# A nanobody against a Dioscorea Bet v I family protein

A methionine, its greasy side chain set among polar and charged neighbours on a helix, marks one face of the target, a Bet v I/Major latex protein domain-containing protein from Dioscorea. The binder is a 124-residue nanobody, numbered sequentially rather than by an antibody scheme.

Target sequence: MVVGGFSEELKSSVSPARLWKAAVSHVHIMLPKISPQFVASMEIVQGDGGVGTIKVITFTHAIKELSVLKIHVDEVDEEKFHYKYSVVEGGNPNYESSSYKYKFEPSEDGGCLCKVSGEYKTIGDYEPTEQEKVLGKEGFLNTFMAIDAYLQANPNECA

Starting nanobody: QVQLVESGGGLVQAGGSLTLSCVASGRTSSIKMMGWFRQAPGKEREFVAAIALGYDYTNYADSVKGRFTISRDDAKNTVYLQMNSLKPEETAVYYCAATDLYFSGYNREGYAYWGQGTQVTVSS

Backbone model:
Amino acid sequence: MVVGGFSEELKSSVSPARLWKAAVSHVHIMLPKISPQFVASMEIVQGDGGVGTIKVITFTHAIKELSVLKIHVDEVDEEKFHYKYSVVEGGNPNYESSSYKYKFEPSEDGGCLCKVSGEYKTIGDYEPTEQEKVLGKEGFLNTFMAIDAYLQANPNECA
Amino acid sequence: QVQLVESGGGLVQAGGSLTLSCVASGRTSSIKMMGWFRQAPGKEREFVAAIALGYDYTNYADSVKGRFTISRDDAKNTVYLQMNSLKPEETAVYYCAATDLYFSGYNREGYAYWGQGTQVTVSS
Repeated sequence: MVVGGFSEELKSSVSPARLWKAAVSHVHIMLPKISPQFVASMEIVQGDGGVGTIKVITFTHAIKELSVLKIHVDEVDEEKFHYKYSVVEGGNPNYESSSYKYKFEPSEDGGCLCKVSGEYKTIGDYEPTEQEKVLGKEGFLNTFMAIDAYLQANPNECA
Repeated sequence: QVQLVESGGGLVQAGGSLTLSCVASGRTSSIKMMGWFRQAPGKEREFVAAIALGYDYTNYADSVKGRFTISRDDAKNTVYLQMNSLKPEETAVYYCAATDLYFSGYNREGYAYWGQGTQVTVSS
């Protein structure tokens, strides 16, 4: 079993509370609106947004090798803005597990220091290629950056 | 629309260095990502590097990590590719690309705008 992952810190002018609404509590509404070229729909199919919630992302044909991603909410801390989810369907078939985290902290400028990370465990001793690692990391980071850019352009949304 | 113009290509000996530049003009305020691709004769256009504008986030093809650096100058609407320790197999036409969407930067299908390319020749 090979364990790996990534961690990144991104600065945003958007407050932690607005990012939390858009990326976590209202993501199923926001993501198809923000990224309609890549995301056809997102639905909560079980739960109310707390731990144990199942969310399903349906992608457009612009995402060639993935049509559906199903996630399970592992951790939600609305006071500290900590969020973790695991991929339960549609992830890399060579992974036994994979998960992603957001951690939003206030910055000195009124915005947010966004700590984002991912972790994977492989099936057996499979060694992921660098392209496989980049694909997962970029997919996650680019989704976050799209949400953040949208909120900057639409200051009244998720206020 | 967006126009992209590359420069800085040329002939260099193996182990040498070059800096490529890409100047963007037109509706540049909408650009979210820029990248560099290359195409050797008889091969597919392949990813080299990308940068997410507005963030400190860059990504590189495995074959160039540690040797190439993508960077930007927002005041000049310019993205650079610093190429060090060049190898003969890196002889190719290098293309600048841009898009107004955030997506996986290695995926050439996500880029809406392309430059005409600049030739890089690495002699042995």

Every structure and every effect on binding here is computed, not measured. Each variant is made from, and compared with, the best design so far, called the incumbent.

## CDR2 and the aromatic residues of CDR3

Is Y57R likely to make the binder stickier toward the target? No, likely less sticky. This CDR2 mutation trades an aromatic ring for a flexible, positive side chain. Neither the start nor the variant docks convincingly, so contacts cannot explain the drop.

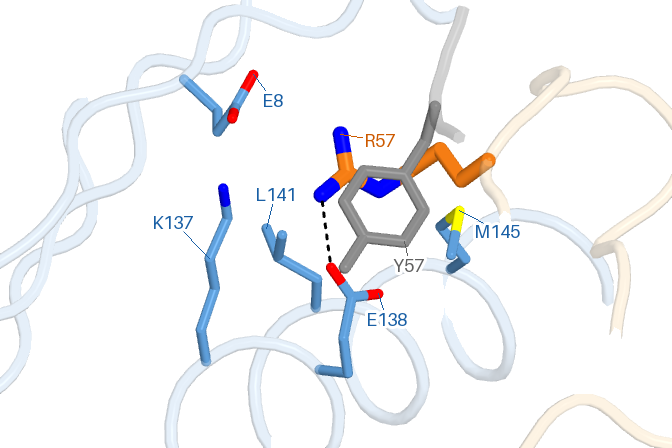
Y57R, with the old side chain gray, the new one orange, and target E8, K137, E138, L141 and M145 blue. Dashes in these pictures mark polar contacts in a single prediction; the text counts only contacts that most of the models share.

How does Y57E compare with the incumbent? It probably underperforms. The pose is again uncertain, but losses with both charges suggest that the tyrosine itself is useful.

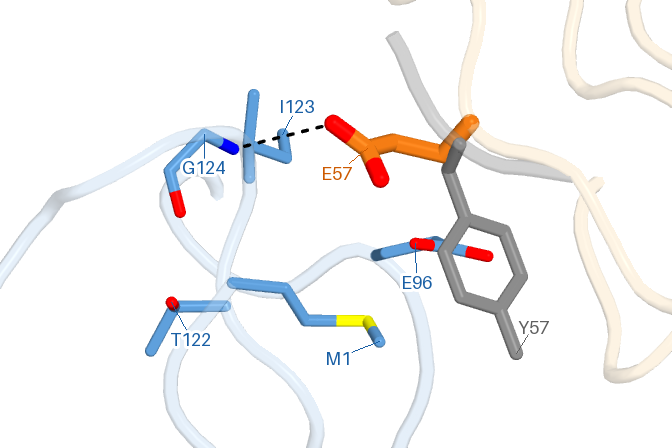
Y57E, with the old binder laid onto the new pose and target M1, E96, T122, I123 and G124 drawn.

Is A52M harmful or helpful? Harmful, the prediction suggests. Methionine may be too large for this CDR2 position, though without a reliable pose that is a guess.

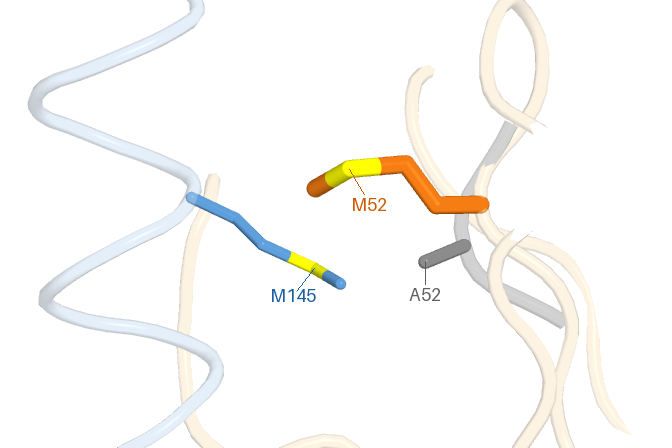
A52M with target M145.

How does F103L affect the thermodynamic favourability of binding? It is predicted to go down. This CDR3 side chain stays hydrophobic but loses its ring, and no dependable contacts show why that matters.

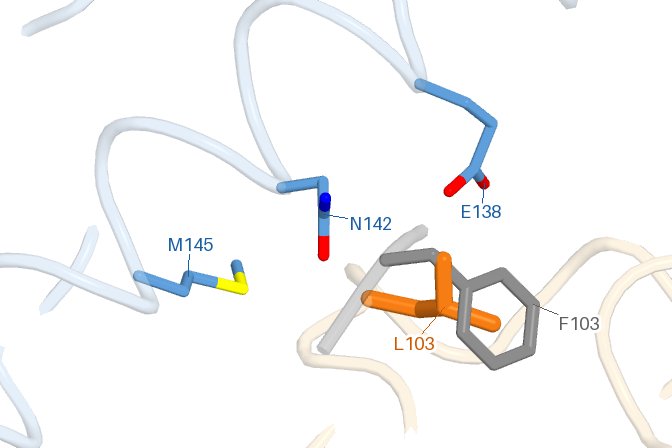
F103L, with the old binder overlaid on the new pose and target E138, N142 and M145 drawn.

Is F103Y bad news for binding? Yes, it is expected to be. The ring stays and gains a hydroxyl, but the binder's placement remains unsettled, leaving the cause open.

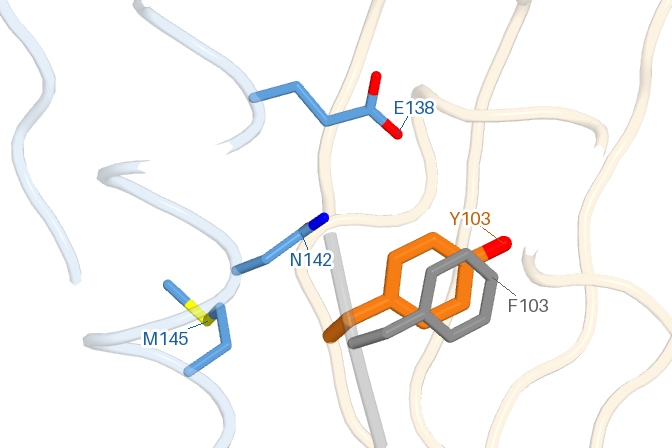
F103Y, with the old binder overlaid on the new pose and target E138, N142 and M145 drawn.

Can I order Y55W without worrying about losing binding? No, binding likely drops. Tryptophan adds bulk to CDR2 and removes a hydroxyl, and the pose is too doubtful to separate these effects.

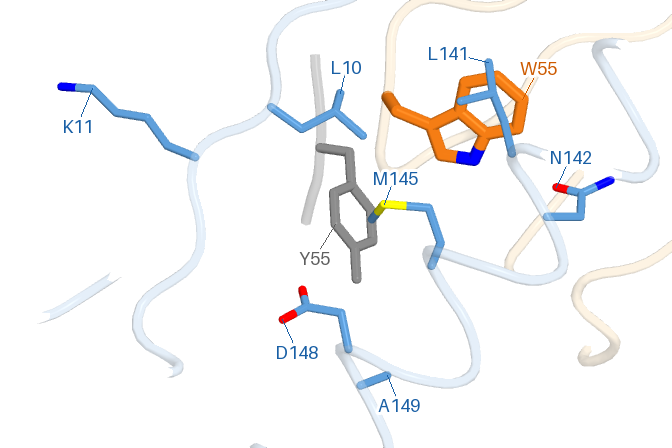
Y55W with target residues including L10, M145 and D148.

Is Y102E likely to make the binder stickier? No, its grip likely weakens. An acid replaces a CDR3 ring, again with no trustworthy contacts to interpret. The starting design remains the incumbent.

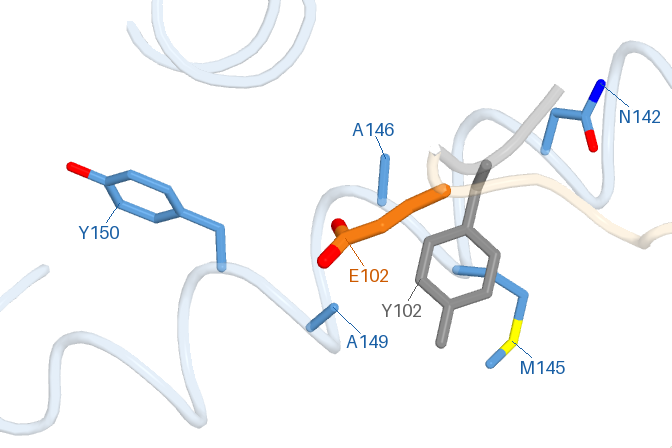
Y102E with target N142, M145, A146, A149 and Y150.

## The loops and the target's helical face

How does G105A fare against the incumbent? It probably outperforms it. The complex now has a credible pose, with the backbone of binder A105 hydrogen-bonded to target E138. Alanine permits fewer backbone conformations than glycine, so it may steady CDR3 in a shape that fits the helix. G105A is carried forward.

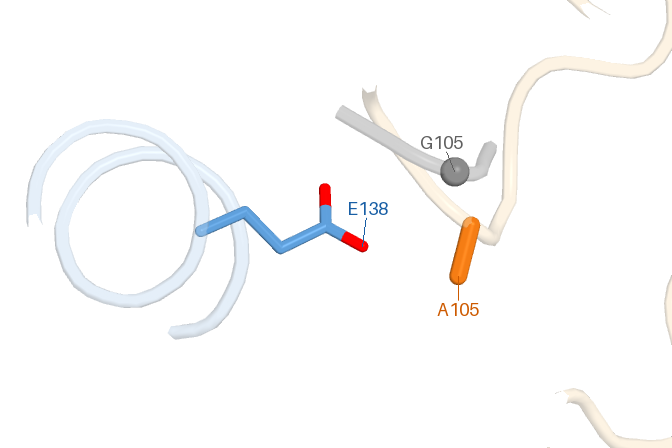
G105A with target E138.

Is Y57N harmful or helpful? Very harmful, by prediction. In the incumbent, binder Y57 lies against target E8, K137, L141 and M145, whereas the asparagine variant cannot be placed reliably. A short amide probably cannot replace a broad ring spanning two hydrophobic residues and the carbon stems of two charged ones.

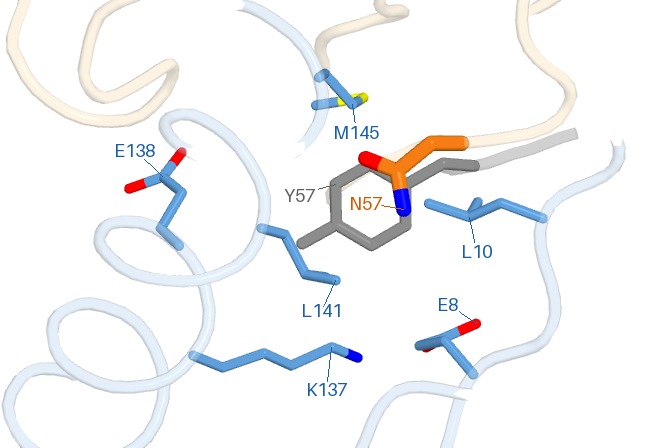
Y57N with target E8, L10, K137, E138, L141 and M145.

What does F103N do to the favourability of binding? It lowers it, as modelled. Binder F103 rests against target F38 while its backbone hydrogen-bonds to target N142. With asparagine the pose becomes uncertain, perhaps because a small polar group is a poor partner for the target's ring.

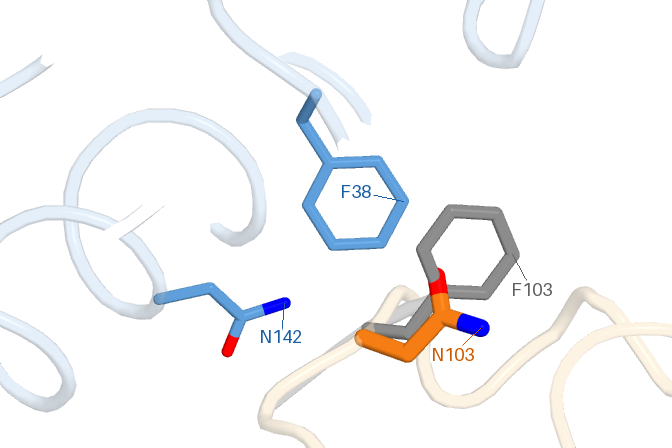
F103N with target F38 and N142.

Is Y106F bad news for binding? No, it is predicted to be neither good nor bad. Either ring at this CDR3 position leans on target V134, suggesting that the hydroxyl adds little. The incumbent keeps its tyrosine.

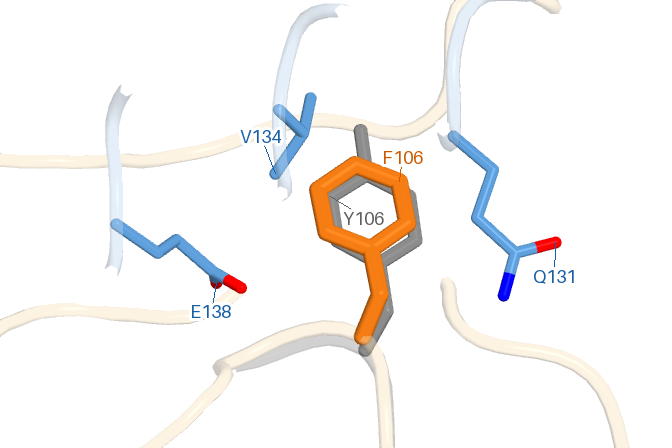
Y106F with target Q131, V134 and E138.

With G105A in place, can I order Y57R without risking binding? No, binding likely drops sharply. The tyrosine's packing against target E8, K137, L141 and M145 gives way to an unresolved pose. Arginine could in principle pair with a nearby glutamate, but all the substitutions here point to a preference for the ring.

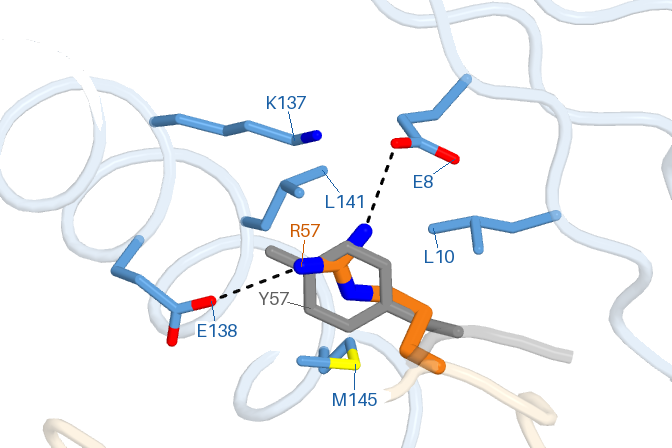
Y57R with target E8, L10, K137, E138, L141 and M145.

Is E109Y likely to make the binder stickier? No, likely far less sticky. Binder E109, in CDR3, only grazes target K64, yet the variant no longer docks convincingly. So slight a contact does not explain so large a loss, which might involve charge attraction or loop shape.

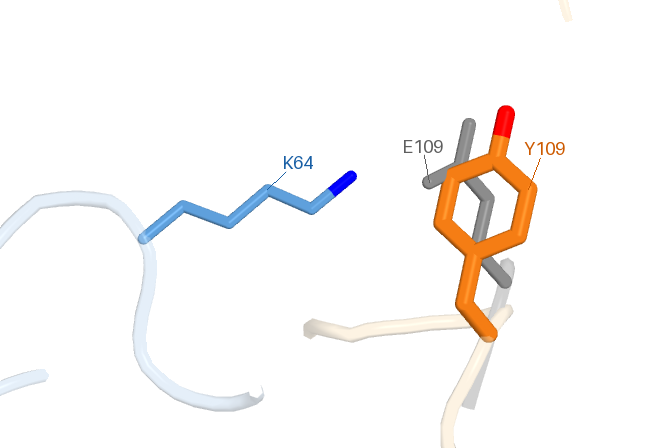
E109Y with target K64.

## The middle of CDR3

How does F103I measure up to the incumbent? It probably does better. Binder I103 keeps both the contact with target F38 and the backbone hydrogen bond to target N142, so contacts alone do not explain the gain. Isoleucine branches next to the backbone and may brace the loop, a feature missing from leucine and tyrosine (both tried before G105A) and from asparagine. F103I joins the incumbent.

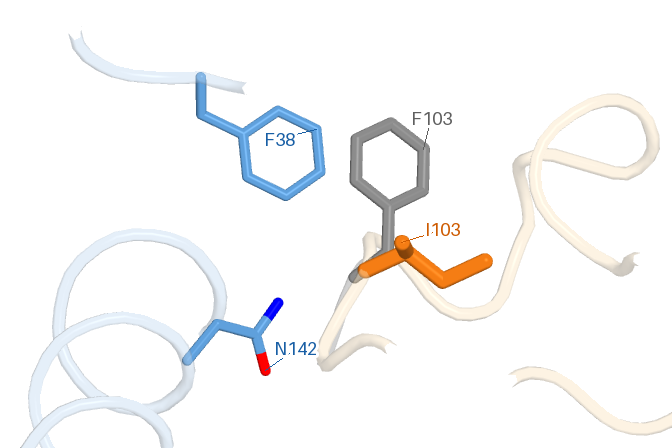
F103I with target F38 and N142.

Is I103R harmful or helpful? Severely harmful, according to the computation. The pose that gives isoleucine its contacts with target F38 and N142 is no longer dependable. A long, charged side chain plausibly suits this spot much less than a compact hydrophobic one.

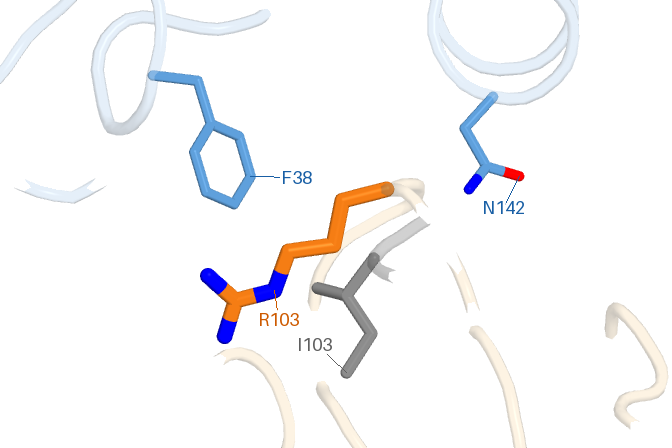
I103R with target F38 and N142.

How is the favourability of binding affected by S104L? It is expected to go up. Binder S104 hydrogen-bonds to target E138, while leucine instead nestles against target L135 and E138. That glutamate also gains hydrogen bonds from binder Y57 and N59, along with packing from Y57. The benefit may therefore come from both added hydrophobic contact and CDR2 taking over the polar role. S104L is kept.

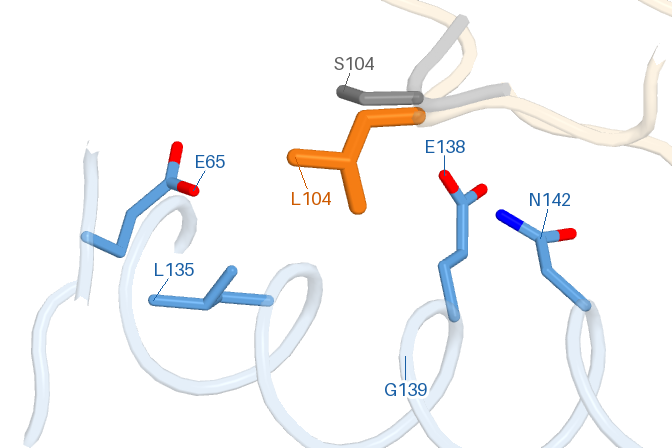
S104L with target E65, L135, E138, G139 and N142.

Is L101F bad news for binding? No, it is predicted to be good news. Both side chains contact target loop residues Q37 and F38. The partners are the same, but a larger, flatter ring may cover them better and add an aromatic pairing. L101F is carried forward.

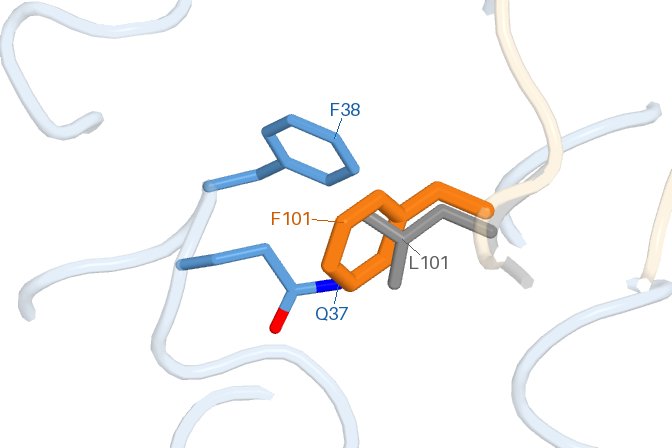
L101F with target Q37 and F38.

## The whole interface

The best design carries L101F/F103I/S104L/G105A. It is predicted to bind far better than the start, and its interface is modelled with confidence.

Final nanobody: QVQLVESGGGLVQAGGSLTLSCVASGRTSSIKMMGWFRQAPGKEREFVAAIALGYDYTNYADSVKGRFTISRDDAKNTVYLQMNSLKPEETAVYYCAATDFYILAYNREGYAYWGQGTQVTVSS

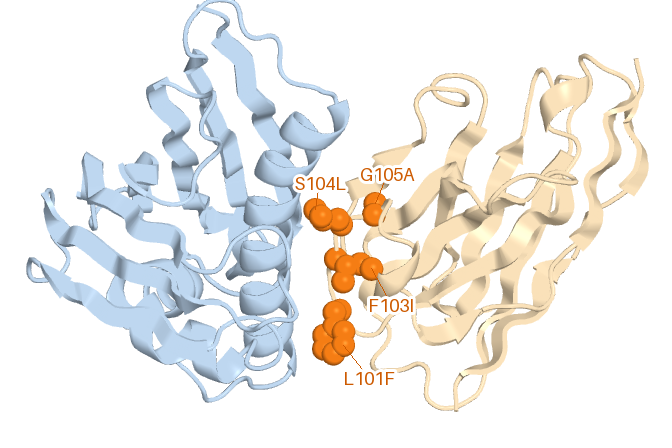
The final complex, with the target pale blue, the binder pale orange and the side chains that differ from the start as orange spheres.

The predictions favour a binder that covers the target's helical face with aromatic and hydrophobic side chains while hydrogen-bonding to its polar groups. Target M145 is surrounded by binder A52, Y55 and Y102, so the preferred pattern is one small residue and two tyrosines. Binder Y55 also hydrogen-bonds to target D148 and the backbone of target M145. Binder Y57 is best left as tyrosine, packing along the helix and joining binder N59 in hydrogen-bonding to target E138.

In CDR3, the predictions favour phenylalanine at 101 against target Q37 and F38, and isoleucine at 103, which in the final model keeps its backbone bond to target N142 but no longer packs against F38. They also favour leucine at 104 against target L135, alanine over glycine at 105, and either tyrosine or phenylalanine at 106 against target V134.

The largest predicted losses come from arginine or asparagine at binder position 57, arginine at 103 and tyrosine at 109. Asparagine at 103 is also worth avoiding. With less structural support, the same goes for extra bulk at 52 or 55, glutamate at 57 or 102, and leucine or tyrosine at 103.